Client: The target is the ascorbate-specific PTS system EIIA component from the Terrabacteria group.

Target sequence: MSANISLNNILIGQTASTWQEAIQTAAAPLVTNKSITEEYIHQMIESVDKLGPYIVLMPGFALAHASPGNFVLHTDISIATFREPIDFHSENGPVSVVMCLACTDRTSHIEQLQVIAEKLMESSSIDKIAACKNKEELFSLFRE

Starting minibinder sequence: RSEAERLIEEAEDAIILAGGALAFPGRASNLEELIERAKRTIRKVEEEADKFPEPYRSELYTLKADLEDLKEELERQLEEERQ

In silico complex, binder last:
Amino acid sequence: MSANISLNNILIGQTASTWQEAIQTAAAPLVTNKSITEEYIHQMIESVDKLGPYIVLMPGFALAHASPGNFVLHTDISIATFREPIDFHSENGPVSVVMCLACTDRTSHIEQLQVIAEKLMESSSIDKIAACKNKEELFSLFRE
Amino acid sequence: RSEAERLIEEAEDAIILAGGALAFPGRASNLEELIERAKRTIRKVEEEADKFPEPYRSELYTLKADLEDLKEELERQLEEERQ
Repeated sequence: MSANISLNNILIGQTASTWQEAIQTAAAPLVTNKSITEEYIHQMIESVDKLGPYIVLMPGFALAHASPGNFVLHTDISIATFREPIDFHSENGPVSVVMCLACTDRTSHIEQLQVIAEKLMESSSIDKIAACKNKEELFSLFRE
Repeated sequence: RSEAERLIEEAEDAIILAGGALAFPGRASNLEELIERAKRTIRKVEEEADKFPEPYRSELYTLKADLEDLKEELERQLEEERQ
């Protein structure tokens, strides 16, 4: 599957006090593996500040992403689950799962959004992801 | 930020919002507002892009074409939701 998430890009049971911290936490593996720079994280946060919490795309789920560009070195994806729901001030309510999508170009970006949406449209998918006890469980869900 | 860079950002913002709404239909989006944002941005690019030097001019026309496609998809989605 083109939407597979590397085990090293999966974080389980994290904590964050703010939505900014949640985005930083979820994106950290992508900085570590050099798929993005720290500036991409700033772009994602600025995007939410400017546009509002548009990234909360389903109840319990936010997809942090920004425009493709110089701050993305490799197309990549990460995911973090949080022990306590985080307030993004969205009409969709608080968030327990934050995924980060980084793409090198706009065509890839749109295609990846569609793949992610197809995976998540299964009934109870966000609830299943949030309930994972370890990264191997979560990894298996996205291979399916 | 230069004027060209601000318009590029405006177009990129419109594309990001439209893409999310189309991928997750019936969720947290106001399709009417997104369509109007796309229309405004397309119009601005049509009116202003030729006054900017390369590479900005070419980038703006690429963004406009992408945004036109997404706007048409948003319009189809809005019609489906009204039925």

Consultant: Every structure and outcome here is predicted, and none rests on a measurement.

Client: Binder Phe24 sits in a loop, against target Leu57, Met58, Ala117 and Leu120. Going by predicted binding, would I regret ordering F24L?

Consultant: Probably; predicted binding looks worse, though with some doubt. The design has no reliable placement, so its contacts are unknown. Leucine may cover less of this hydrophobic patch than the ring does. The starting design remains the parent sequence.

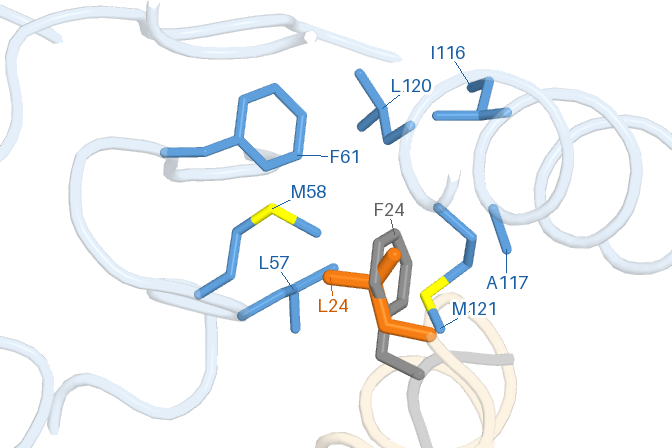
F24L near target Leu57, Met58, Ala117 and Leu120, with the old side chain gray, the new one orange and target residues blue. Here and below, any dashes link polar atoms that lie close in one sampled model; the text follows the consensus of the predictions, so the two can differ.

Client: In binder helix 1, Asp13 forms a salt bridge with target Lys50 and touches Leu51, while Ile16 meets target Tyr54, His65, Ala66 and Ser67. Binder loop residue Ala28 has no steady contact. Are D13G, I16V and A28E tolerated together without loss of predicted affinity?

Consultant: No, predicted affinity is lost, and the binding geometry is uncertain. Glycine gives up the charge and may loosen the helix, and valine offers less surface, but no single mutation can be blamed.

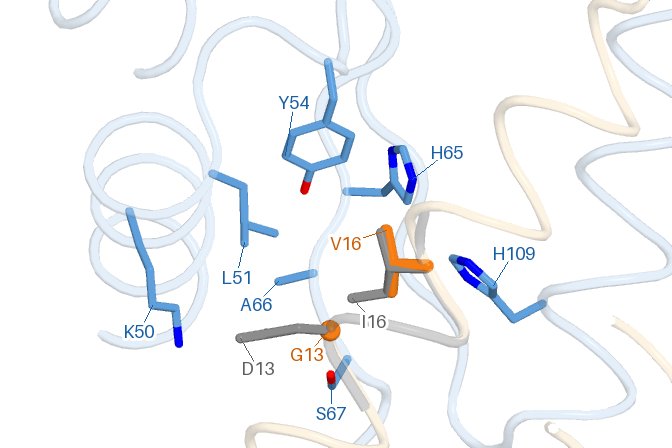
I16V and D13G, overlaid on the parent's pose, near target Lys50, Leu51, Tyr54 and Ala66.

Client: Thr62, in binder helix 3, only grazes target Arg106. Describe the change in predicted affinity from T62S.

Consultant: Predicted affinity rises, and T62S enters the parent sequence. Ser62 hydrogen-bonds to Arg106, perhaps because its hydroxyl turns more freely without the neighboring methyl. Elsewhere, binder Arg27 gains contact with target Leu57, and binder Ile16 loses target His65.

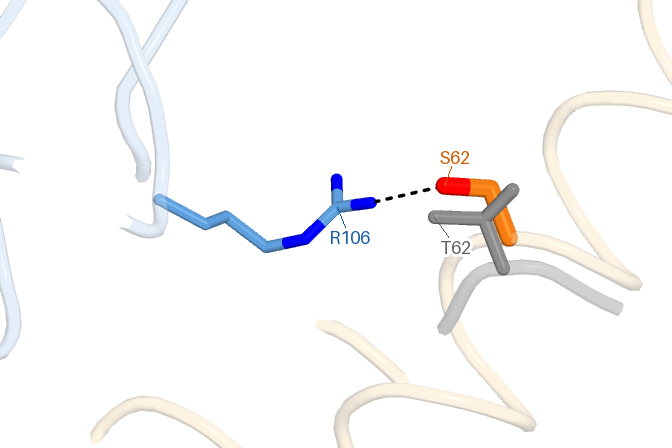
T62S beside target Arg106.

Client: Binder Ile16 now rests on target Tyr54, Ala66 and Ser67. Would I16Y strengthen the modelled grip?

Consultant: No, the modelled grip weakens. Tyrosine keeps target Ala66 and Ser67 and reaches His65, Pro68 and His109, but gives up Tyr54. Binder Phe24 also loses target Phe61, and binder Arg27 loses target Leu57. The large ring may shift the binder enough to disturb its loop.

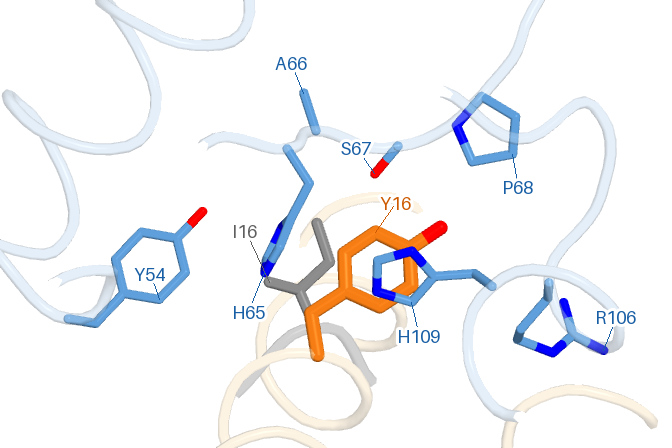
I16Y among target Tyr54, His65, Ala66, Ser67, Pro68 and His109.

Client: Binder Phe24 lies against target Leu57, Met58, Phe61 and Ala117 in this parent sequence. Is F24M predicted to make a weaker binder?

Consultant: Yes, it is predicted to be weaker, with no dependable picture of the new contacts. Methionine is hydrophobic, like leucine, so the patch seems to prefer something more specific, perhaps a broad, rigid ring.

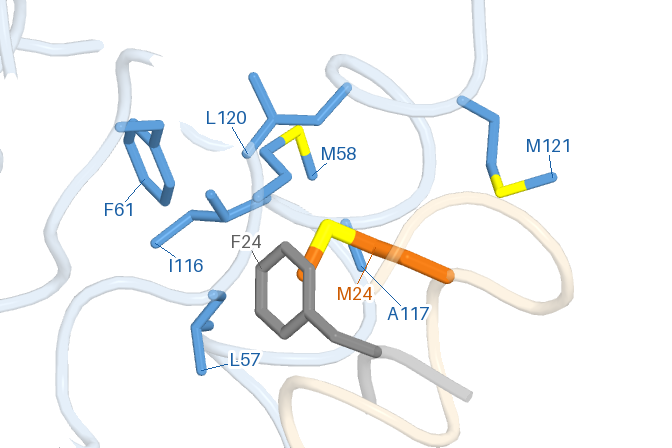
F24M near target Leu57, Met58, Phe61 and Ala117.

Client: Binder Ile16 touches target Tyr54, Ala66 and Ser67, its helix neighbor Leu17 touches target Leu51 and Tyr54, and binder loop residue Arg27 touches target Leu57. Do the binding predictions suggest I'd regret ordering I16Q, L17Y and R27L together?

Consultant: Probably; predicted binding gets far worse, and the complex cannot be placed with confidence. A polar amide and a bulky ring may both fit poorly around target Tyr54, though the effects of the three mutations cannot be separated.

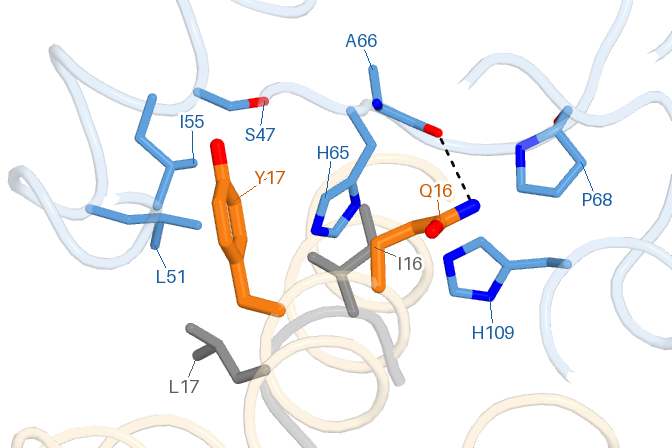
I16Q and L17Y near target Leu51, Ile55, His65 and Ala66.

Client: Ile15, in binder helix 1, leans on target Arg106. Is I15D tolerated without loss of computed affinity?

Consultant: No, computed affinity is lost. An acid near arginine sounds attractive, but there is no trustworthy structure to show a salt bridge. Aspartate removes nonpolar surface and is a poor helix former, and either could matter.

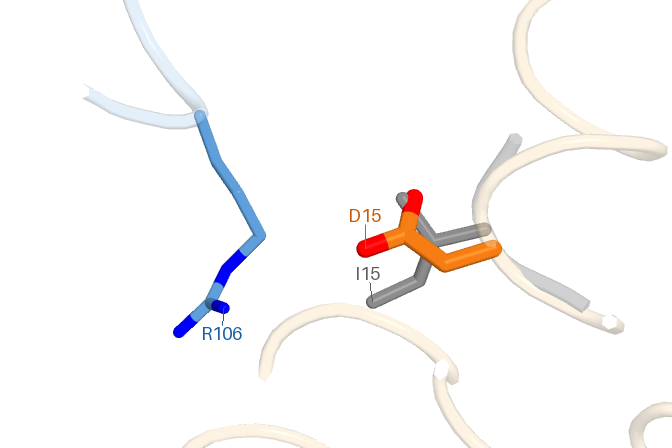
I15D beside target Arg106.

Client: Binder Leu17 sits against target Leu51 and Tyr54. How does predicted affinity change with L17N?

Consultant: Predicted affinity falls sharply. Where asparagine would sit is unclear, but its polar amide is probably a poor partner for a leucine and an aromatic ring. Burying an amide costs it hydrogen bonds to water, which a nonpolar surface cannot replace.

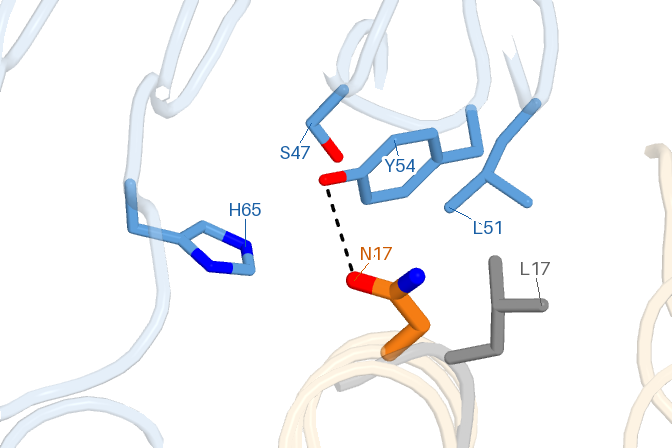
L17N near target Ser47, Leu51, Tyr54 and His65.

Client: Leu22, in binder helix 1, makes no consistent target contact. Would L22V strengthen the predicted grip?

Consultant: Yes, it strengthens predicted binding and joins the parent sequence. Val22 just brushes target Gln114, and binder Ala23 now settles against that residue too. Binder Glu12 and Arg27 lose their packing against target Ser67 and Leu57, respectively. The smaller side chain may let this end of the helix sit closer, though the contacts explain the gain only partly.

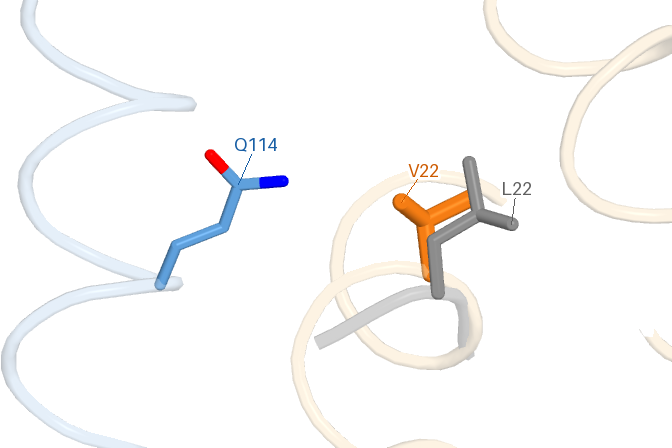
L22V beside target Gln114.

Client: Binder Asp13 pairs with target Lys50 and touches Leu51. Is D13A expected to make this a weaker binder?

Consultant: Yes, it is expected to be much weaker. Alanine still touches Leu51, but the salt bridge is gone, and binder Arg1 now lies near target Lys50, positive against positive. That points to the negative charge as the main contribution of Asp13.

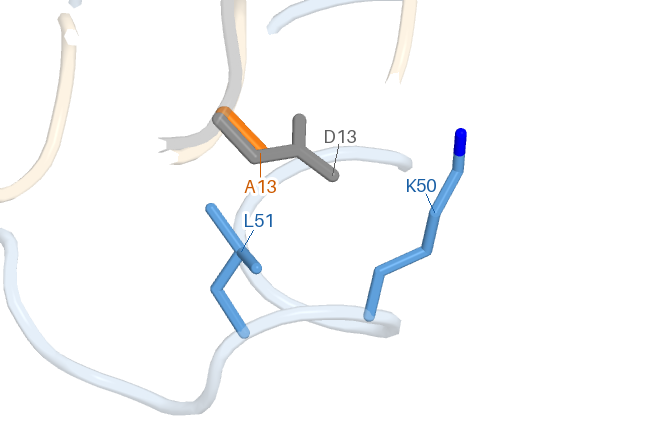
D13A beside target Lys50 and Leu51.

Client: Binder Ile16 still contacts target Tyr54, Ala66 and Ser67. On predicted binding, is I16L an order I'd regret?

Consultant: No, it improves predicted binding, so the parent sequence takes I16L. Leucine holds Tyr54 and Ala66, while target Ser67 passes to binder Glu12. Binder Leu70 loses contact with target Ile110. Leucine branches farther from the backbone than isoleucine, which may suit the helix better without adding tyrosine's bulk.

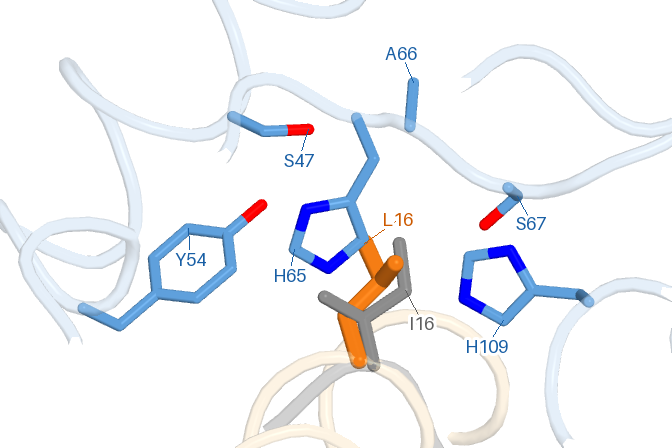
I16L among target Tyr54, His65, Ala66 and Ser67.

Client: Binder Asp13 keeps its salt bridge to target Lys50 and its contact with Leu51. Is D13L tolerated without loss of predicted affinity?

Consultant: No, much of the predicted affinity is lost, and no convincing bound arrangement emerges. Taken with alanine, this suggests that a nonpolar side chain, small or large, cannot stand in for the charge pair.

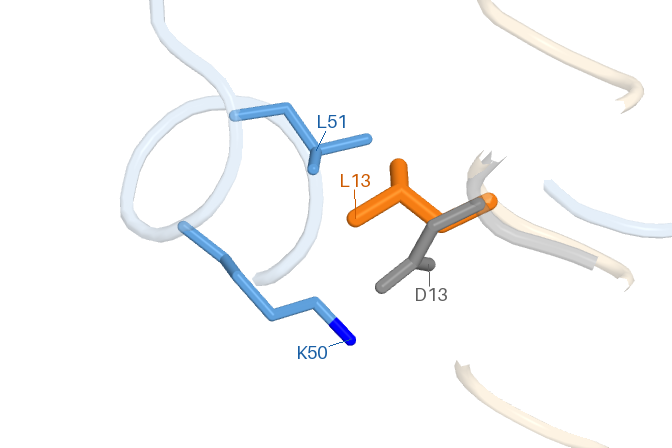
D13L, overlaid on the parent's pose, beside target Lys50 and Leu51.

Client: The binder's Leu63, in helix 3, lies against target Arg106. Describe what L63E does to predicted affinity.

Consultant: Predicted affinity holds about steady, and the parent sequence keeps leucine. Glutamate only skims Arg106, without a salt bridge. Binder Ile15 gains packing against Arg106, as does binder Asp13 against target Lys50, which may offset the loss.

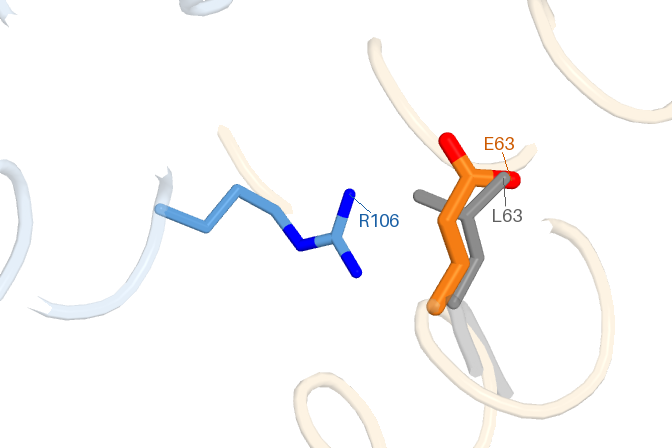
Binder mutation L63E beside target Arg106.

Client: Binder Glu12 touches target Ser67. From binder helix 3, Glu59 forms a salt bridge with target Arg106, and Leu63 rests on the same arginine. Would E12L, E59Q and L63Q together tighten the modelled grip?

Consultant: No, they weaken the modelled grip. Leu12 hardly reaches Ser67, and neither glutamine holds a steady contact, although binder Asp13 gains packing against target Lys50. The lost salt bridge is a plausible cause, but this design doesn't isolate it.

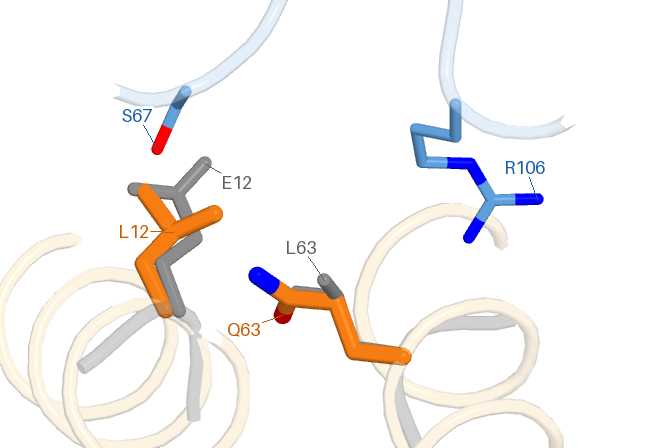
E12L and L63Q with target Ser67 and Arg106.

Client: Gly20, in binder helix 1, makes only glancing contact with target Leu57 and Leu113. Does G20F make a weaker binder in the predictions?

Consultant: Yes, predicted binding is far weaker. The ring reaches the target's Tyr54, Ile55, Leu57, Leu63 and His65, and binder Ile15 and Phe24 gain target Arg106 and Leu63, respectively. However, binder Leu16 loses target Tyr54, Phe24 loses target Met58 and Met121, and binder Glu9 approaches the like-charged target Glu46. The ring probably acts as a wedge, displacing its neighbors.

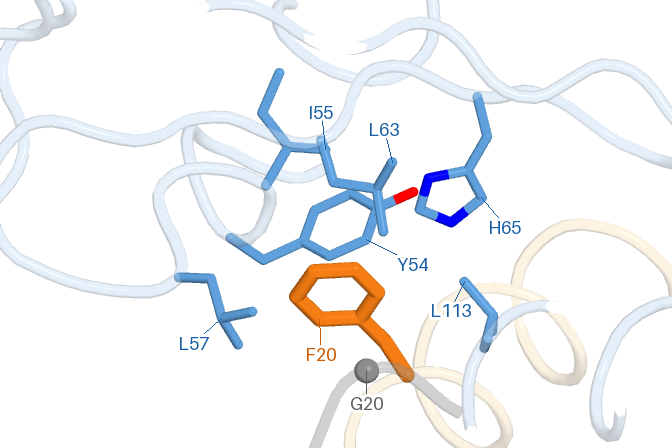
G20F among target Tyr54, Ile55, Leu57, Leu63, His65 and Leu113.

Client: Binder Ser62 hydrogen-bonds to target Arg106. Would I regret ordering S62E, judging by computed binding?

Consultant: Not really; computed binding is about unchanged. Glutamate makes a salt bridge with Arg106 instead, and the cost of ordering and desolvating a longer, charged side chain may cancel the added attraction. Serine stays in the parent sequence.

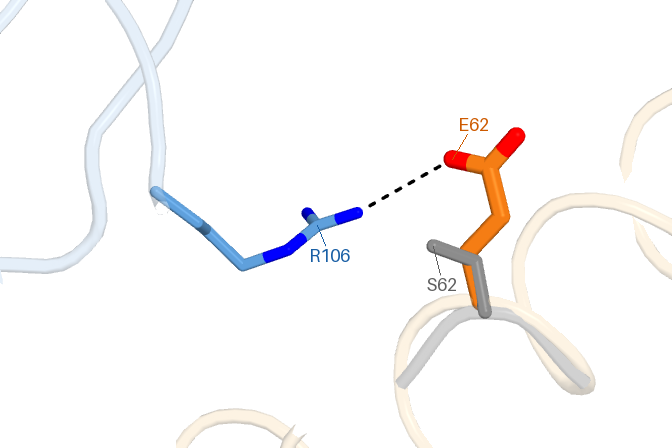
S62E beside target Arg106.

Client: Binder Arg27 lightly brushes target Leu57, Met58 and Pro59. In binder helix 3, Ser58 has no stable contact, and Asp66 forms a salt bridge with target Arg106. Are R27S, S58E and D66T tolerated without loss of predicted affinity?

Consultant: Yes, and predicted affinity even improves, so all three are carried forward. Ser27 rests on target Leu57 and makes a backbone hydrogen bond to target Asn92. Thr66 hydrogen-bonds to Arg106 and lies against it, while Glu58 finds no steady partner. Binder Asp13 and Phe24 gain packing against target Lys50 and Ile116, respectively. A closer fit at the loop or at the arginine could be responsible, but no one mutation can take the credit.

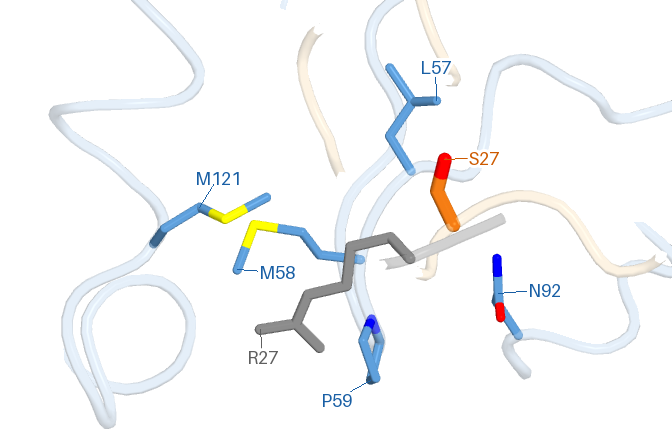
R27S near target Leu57, Met58, Pro59 and Asn92.

Client: Which design ranks best overall?

Consultant: The one carrying I16L, L22V, R27S, S58E, T62S and D66T. Its predicted binding is far better than the starting design's, and its interface is modelled with confidence.

Its sequence is: RSEAERLIEEAEDAILLAGGAVAFPGSASNLEELIERAKRTIRKVEEEADKFPEPYREELYSLKATLEDLKEELERQLEEERQ

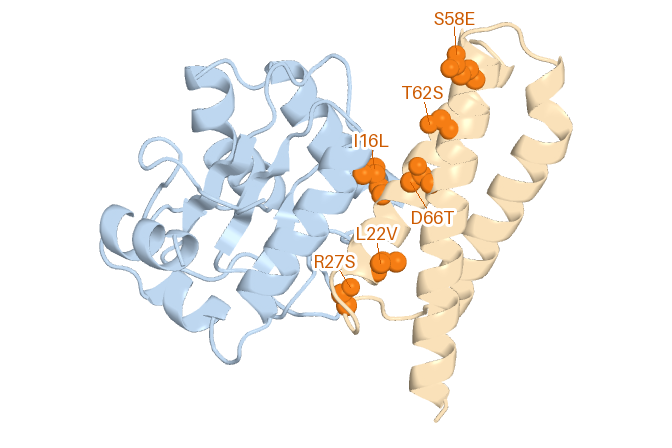
The final complex, with the target pale blue, the binder pale orange and side chains that differ from the start as orange spheres.

Client: What does this target want from a binder?

Consultant: Along binder helix 1, the predictions favor aspartate at 13 to pair with target Lys50, which binder Glu9 also reaches. They favor leucines at 16 and 17 against target Tyr54, Ala66 and Leu51, glycine over a bulky ring at 20, and valine over leucine at 22.

In the binder loop, they favor phenylalanine at 24, spread across target Leu57, Met58, Phe61, Ile116, Ala117 and Met121. Nearby, binder Ser27 and Ser29 make hydrogen bonds with target Asn92 and Glu91, though neither is tested alone.

On binder helix 3, they favor surrounding target Arg106 with polar partners: Glu59, serine or glutamate at 62, and Thr66. The evidence for 59 and 66 comes from combined mutations, and binder position 63 accepts either leucine or glutamate.

The predictions argue against a nonpolar residue at binder position 13, aspartate at 15, asparagine at 17, aromatic bulk at 16 or 20, and methionine or probably leucine at 24. A side chain that touches more of the target is not favored when it pulls its neighbors out of place.